Student: What is the target?

Tutor: It is a DapH/DapD/GlmU-related protein from Dialister, or possibly one domain of it. The site is mostly helical, with some neighbouring loops, and is rich in charged and polar side chains.

Student: The target sequence is: MKKDIFTRLRNGEAIDMQTDEDYKGTAWNEVERTMNLCWKANSVPPFDPIVRQSLDELFQGILSASSTILPPFQLDFACQMEIGEGCFINHGLTVNHDFENTWIIKCKPVRIKKKAWIGAKAIIMPGVTIGEGAVIGSGAIVTKDVPDHTIAVGNPARVIKKVG

The binder is a nanobody, numbered sequentially rather than by an antibody scheme, and it starts as: QVQLAESGGGLVQPGGSLRLSCSASGGTFDFIPFGWYRQAPGKQRELVASISSRYGIKTNYADSVKGRFTISRDNVEKRVYLEMNNLKPEDTAVYYCNALYRGESYWGQGTQVTVSS

Predicted starting complex, target first:
Amino acid sequence: MKKDIFTRLRNGEAIDMQTDEDYKGTAWNEVERTMNLCWKANSVPPFDPIVRQSLDELFQGILSASSTILPPFQLDFACQMEIGEGCFINHGLTVNHDFENTWIIKCKPVRIKKKAWIGAKAIIMPGVTIGEGAVIGSGAIVTKDVPDHTIAVGNPARVIKKVG
Amino acid sequence: QVQLAESGGGLVQPGGSLRLSCSASGGTFDFIPFGWYRQAPGKQRELVASISSRYGIKTNYADSVKGRFTISRDNVEKRVYLEMNNLKPEDTAVYYCNALYRGESYWGQGTQVTVSS
Repeated sequence: MKKDIFTRLRNGEAIDMQTDEDYKGTAWNEVERTMNLCWKANSVPPFDPIVRQSLDELFQGILSASSTILPPFQLDFACQMEIGEGCFINHGLTVNHDFENTWIIKCKPVRIKKKAWIGAKAIIMPGVTIGEGAVIGSGAIVTKDVPDHTIAVGNPARVIKKVG
Repeated sequence: QVQLAESGGGLVQPGGSLRLSCSASGGTFDFIPFGWYRQAPGKQRELVASISSRYGIKTNYADSVKGRFTISRDNVEKRVYLEMNNLKPEDTAVYYCNALYRGESYWGQGTQVTVSS
């Protein structure tokens, strides 16, 4: 039995964006939904209730009330992201789920574990896990996993010390 | 987790109509996009129609069913429907309801649609 497109994407299968009918139908609708909701959240004052409403729709009601994500933010595929409780994510977050730069996409899920603190204008590359309680410096380009309770800064981000 | 149950399948003559229903429980229905898929004997499961979450009005249809099939959702009763008109023998298949929740797909057990003279 053929696995559904979202299972294939989560598993990192190579998908031809131009010919795969399941991708062009349902997966692209999710990409469109994600980007449209980001636009909606980014088009109002940053503390307007629409920002949180858009985040709830983006993450299907499971984004913890204890996690803060400040607009603007640019996400491409929210259904392939996990965000833990107690996170603080400053404005300017960018998350990318594909790095191949071709019509052949390989999705790499992104996970931000609980209590992570992400500085302004951080870019999270495909497949990255931000560890529990990790701190990401403002402007960091995060290309590799960041261990729990560490501070990573720069482009490419490097761990510079433990938190505390 | 989301639980899905399809109903409304059956035997119908060419040119006839059927309405499939999918009840959904679990998760937050309003935020869940749904789809109908079908699988004919010896063939791969294929997308028939999809509908976005509650506040999205976007629907998508396979070319083979455009103009004949309509997907809709009832957010109060937490049901998804597929209205199938002008049915053809090639529409014969098991039809499956699908939901996307937390990056995973959930499926019902399917309902058989048979279009035969």

How are the designs judged?

Tutor: Every structure and every verdict on binding here comes from computation, with no experiment behind it. Each round compares a mutation with the parent, the best design so far. The starting nanobody has no reliably predicted position on the target.

Student: What does F31→R, in the binder's CDR1, do?

Tutor: It ranks worse, so the parent stays. An aromatic ring gives way to a flexible, positive side chain, but neither version docks convincingly, so there are no trustworthy contacts to explain the drop.

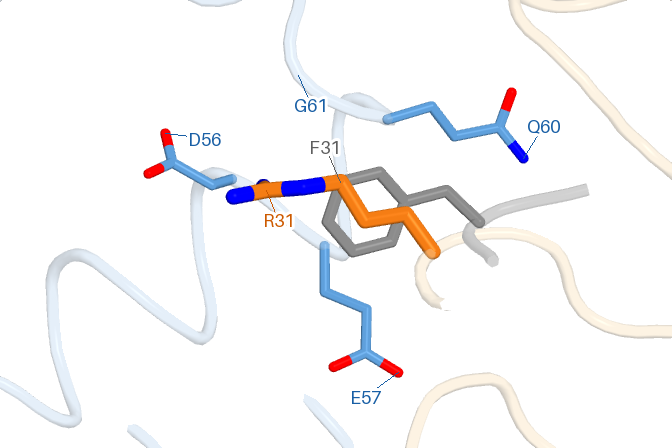
F31→R near target D56, E57, Q60 and G61, with the old side chain gray, the new one orange and target residues blue. Only one of the repeated predictions is pictured each time, with dashes for its possible hydrogen bonds; some don't hold up in repeat predictions, and the text doesn't count them.

Student: And S53→G, in CDR2?

Tutor: This also ranks worse and is dropped. Glycine removes a hydroxyl and frees the backbone, but with both placements uncertain, the reason is unclear.

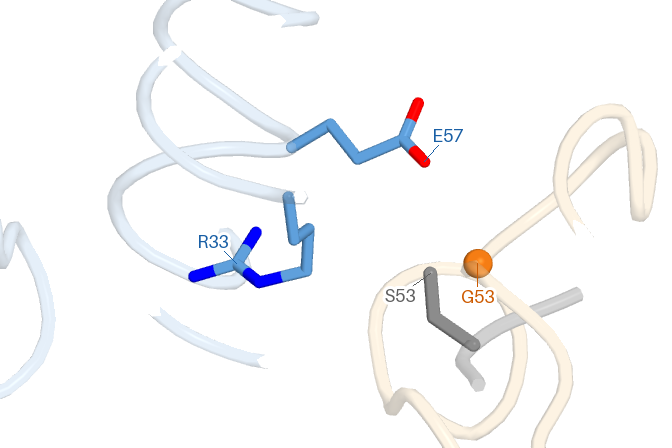
S53→G with target R33 and E57.

Student: What about K58→W, also in CDR2?

Tutor: That ranks better and becomes the parent. With lysine there is no dependable pose, whereas the tryptophan settles against target N36 and L37. Its broad, rigid ring plausibly gives the binder a foothold on that helix, covering the leucine more effectively than a mobile, charged lysine could.

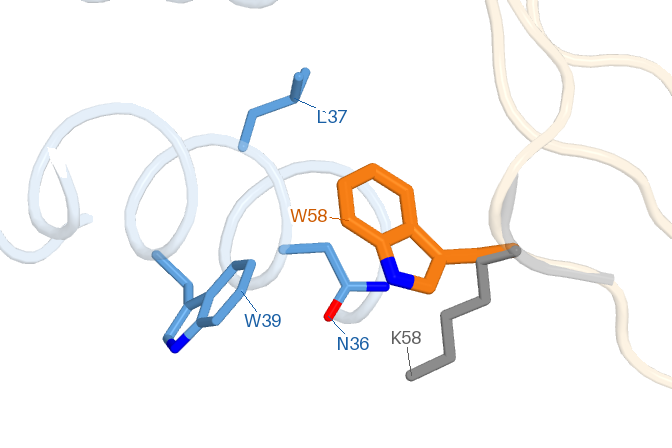
K58→W with target N36, L37 and W39.

Student: How does R102→T, in CDR3, fare?

Tutor: It ranks far worse, and arginine stays. In the parent, R102 lies against target I62 and makes a backbone hydrogen bond to Q60. With threonine, the model cannot place the binder reliably. Perhaps this pose depends on arginine's reach, which a short, branched side chain lacks.

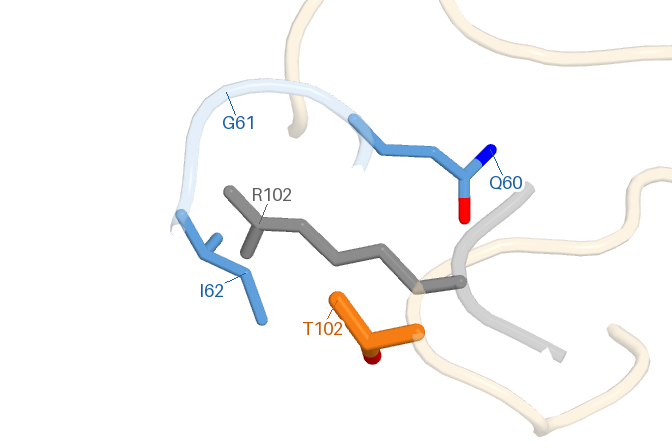
R102→T with target Q60, G61 and I62.

Student: What happens with F31→R now that W58 is present?

Tutor: This time it ranks far better and is carried forward. F31 touches target D56, E57, Q60 and G61, with a backbone hydrogen bond to Q60. R31 keeps only the packing against Q60 and G61.

Other contacts shift too. Binder S52 gains a hydrogen bond to target E57, and binder P33 meets Q60. In the framework, L47 moves from target G25 to N29, and Y37 loses its hydrogen bonds to T26. Arginine may suit the acidic surroundings and let the binder sit differently, though it forms no salt bridge. Evidently a mutation's effect can depend on the rest of the binder.

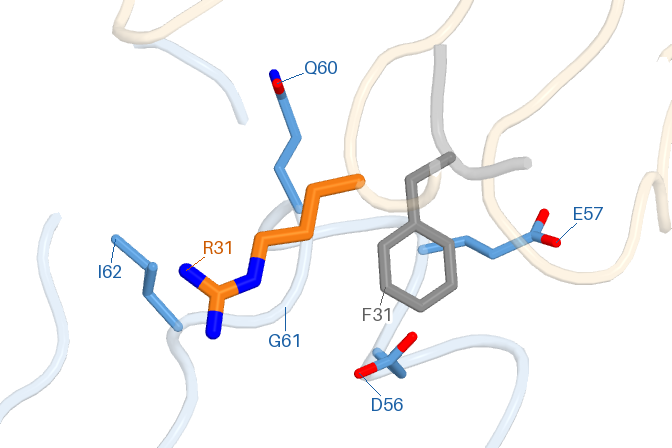
F31→R with target D56, E57, Q60, G61 and I62.

Student: What does R54→L do in CDR2?

Tutor: It ranks worse and is not kept. R54 forms a salt bridge with target D56, while leucine merely rests against D56 and E57. Binder Y55 loses contact with D56, and R31 trades G61 for I62. New hydrogen bonds, from binder S53 to the E57 backbone and from binder S105 to target D4, apparently cannot compensate for the lost charge pair.

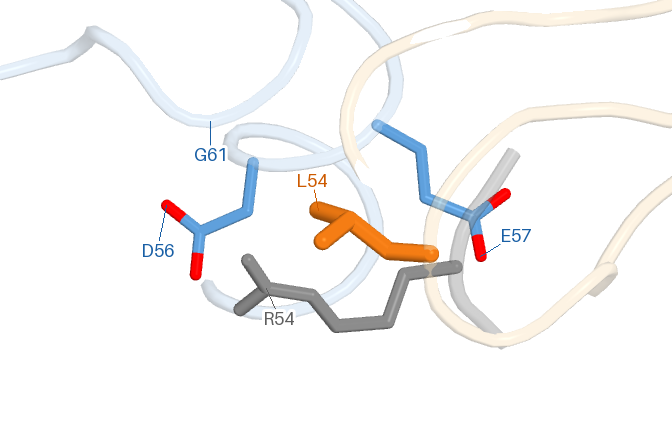
R54→L with target D56, E57 and G61.

Student: And G56→N, in the same loop?

Tutor: The result ranks far worse, so glycine remains. Binder G56 hydrogen-bonds through its backbone to target E57, and with asparagine there is no credible docking. A side chain may crowd this close approach, or the loop may need a backbone shape that glycine adopts most easily.

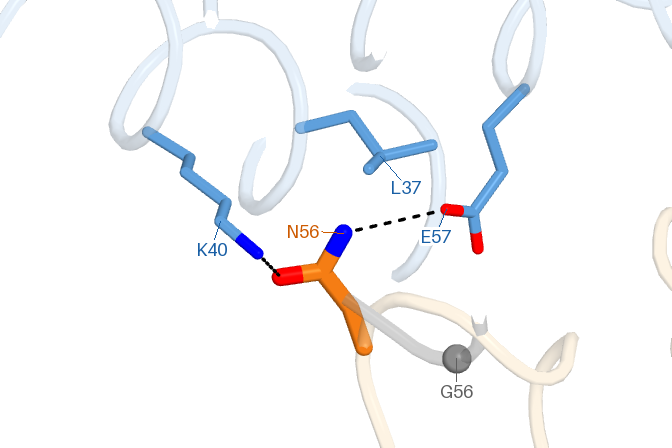
G56→N with target L37, K40 and E57.

Student: How does S53→G do on the current parent?

Tutor: Here it ranks better, and it joins W58 and R31 in the parent. Serine and glycine both only graze target E57. The change shows next door, where binder S52 gains a backbone hydrogen bond to target R33 and nestles against R33 and L37. Glycine probably lets the loop adjust to the helix, a benefit that may require the established pose the starting design lacks.

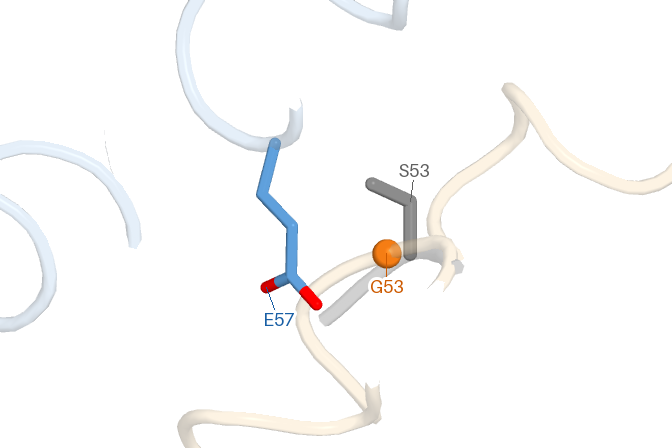
S53→G with target E57.

Student: What about G56→D in CDR2?

Tutor: It ranks far worse and is discarded. The parent has the backbone hydrogen bond to target E57, while the variant cannot be placed with confidence. Aspartate could repel E57, but neutral asparagine fares badly too, so the loss of glycine's small size or flexibility is the likelier shared cause.

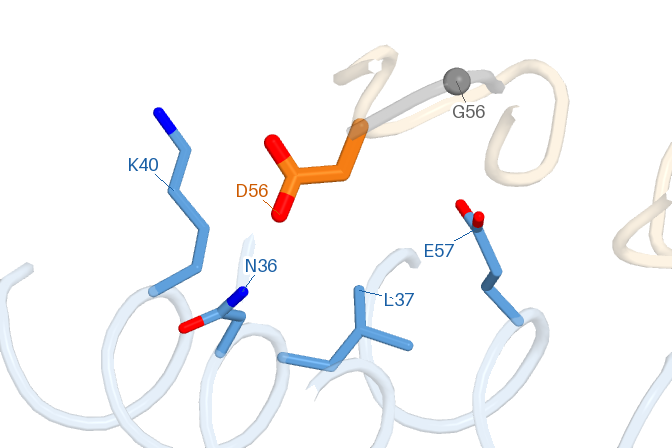
G56→D with target N36, L37, K40 and E57.

Student: What comes of R102→I in CDR3?

Tutor: It ranks about the same, and the parent keeps arginine. Either residue just brushes target Q60, although binder R31 picks up a contact with I62 in the variant. Position 102 now seems peripheral. Threonine's result comes from an earlier parent, in which R102 is more engaged, so the two substitutions are not directly comparable.

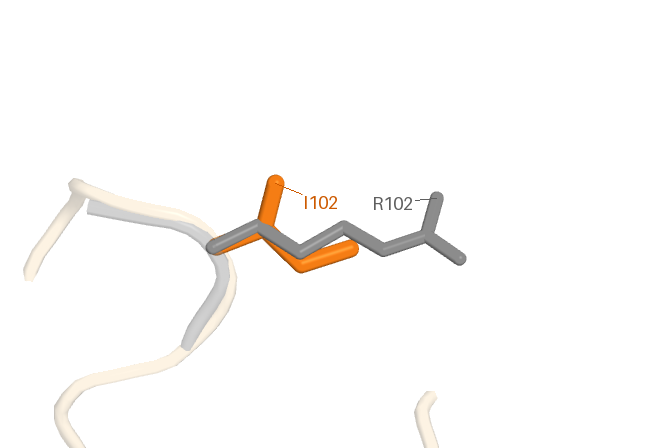
R102→I, with no target residue close enough to be drawn.

Student: And S105→G, further along CDR3?

Tutor: The ranking is essentially unchanged, so serine stays. S105 hydrogen-bonds to target D4 through both backbone and side chain, and touches F6. Glycine retains only the backbone bond. That suggests the side chain adds little, perhaps because water can satisfy a hydroxyl about as well as D4 can.

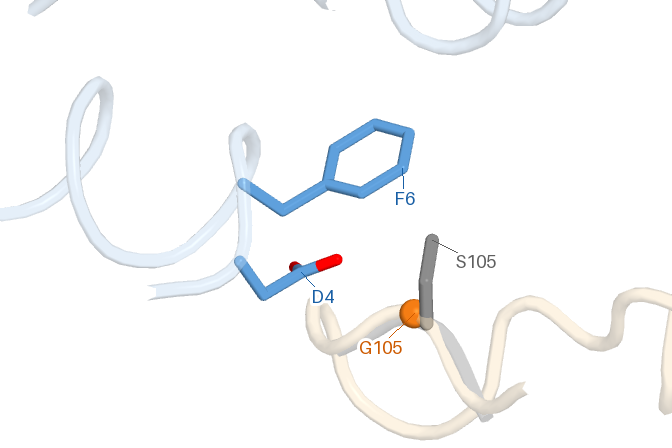
S105→G with target D4 and F6.

Student: What does R54→L do with G53 beside it?

Tutor: It ranks far worse, and R54 is retained. The salt bridge to target D56 disappears, leucine scarcely reaches D56 or E57, and binder Y55 again loses its D56 contact. No new contacts appear elsewhere, which may explain the steeper fall. On both parents, the predictions prefer a positive charge facing this acidic patch.

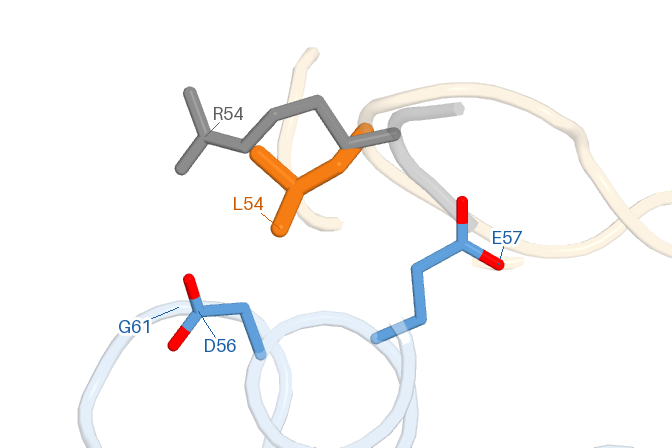
R54→L with target D56, E57 and G61.

Student: How about R31→L in CDR1?

Tutor: Leucine ranks worse, so arginine stays. R31 lies against target Q60 and G61. L31 instead touches D56, E57 and Q60 and makes a backbone hydrogen bond to Q60, much as phenylalanine does. Meanwhile framework W107 loses contact with target T26. With W58 present, both hydrophobic residues trail arginine despite their broader local contact, possibly because they cover acidic groups without offering a countercharge.

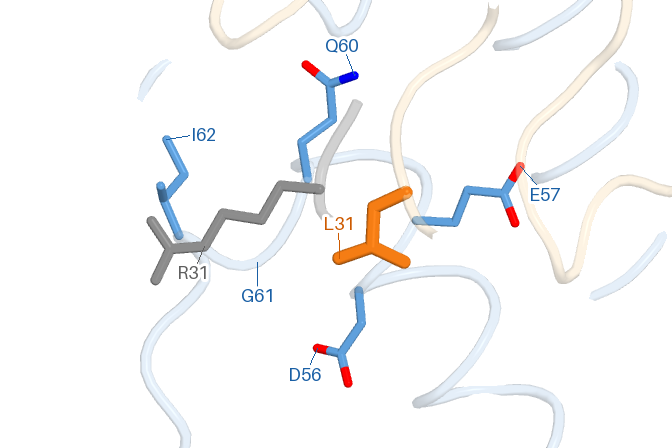
R31→L with target D56, E57, Q60, G61 and I62.

Student: What is the effect of Y55→R in CDR2?

Tutor: It ranks far worse and is left behind. Y55 spreads across target Q53, D56 and E57, with a backbone hydrogen bond to E57. Arginine leaves the binder without a reliable placement. Nearby acids alone do not make a position suit a positive charge, and the flat ring may be what matters here.

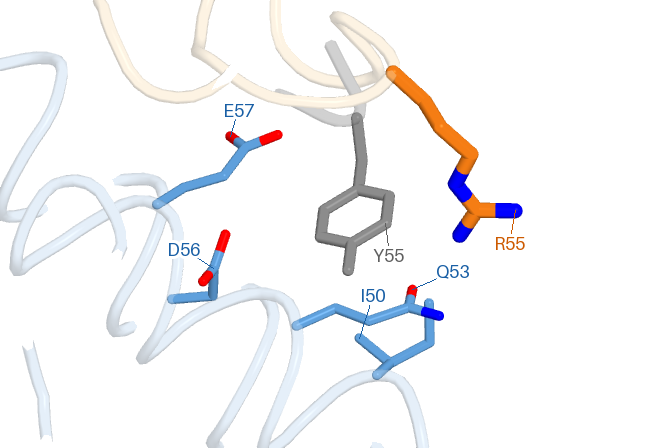
Y55→R with target I50, Q53, D56 and E57.

Student: And Y55→S at that position?

Tutor: Serine also ranks far worse, leaving tyrosine in place. It offers a hydroxyl but is too small to cover target Q53, D56 and E57 as the ring does, and the docking again becomes uncertain. Since both a long, charged replacement and a small, polar one fare badly, aromatic packing probably helps hold this loop against the helix.

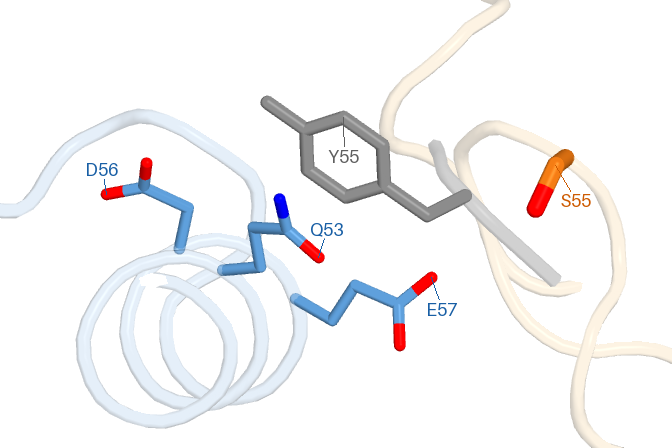
Y55→S with target Q53, D56 and E57.

Student: Which design is best overall?

Tutor: The one carrying K58→W, F31→R and S53→G. It ranks far better than the start and has a confidently predicted interface, though whether it really binds is unknown. Its sequence is: QVQLAESGGGLVQPGGSLRLSCSASGGTFDRIPFGWYRQAPGKQRELVASISGRYGIWTNYADSVKGRFTISRDNVEKRVYLEMNNLKPEDTAVYYCNALYRGESYWGQGTQVTVSS

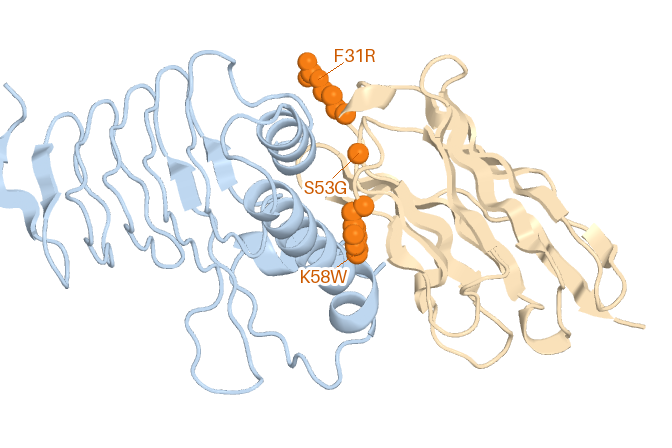
The whole final complex, with the target pale blue, the binder pale orange and side chains that differ from the start as orange spheres.

Student: So what does this target want from a binder?

Tutor: The predictions favor a CDR2 fitted closely to the helices. That means a positive R54 paired with target D56, an aromatic Y55 over Q53, D56 and E57, and glycine at binder positions 53 and 56. They also favor a large ring at 58, where tryptophan finally lies against target E32, R33 and N36 and hydrogen-bonds to N36. With that in place, CDR1 does best with arginine at 31, beside target Q60 and G61.

Target E57 is a hub, hydrogen-bonded by binder S52 and the backbone of Y55, G56 and I57. Further support, untested by mutation, includes framework R45 forming a salt bridge with target D22, and CDR3 L100 against target F6, E30 and C79. Binder positions 102 and 105 tolerate isoleucine and glycine, respectively, in the final design.

The predictions argue against adding a side chain at binder position 56, removing the ring at 55, or swapping the arginine at 31 or 54 for a hydrophobic residue.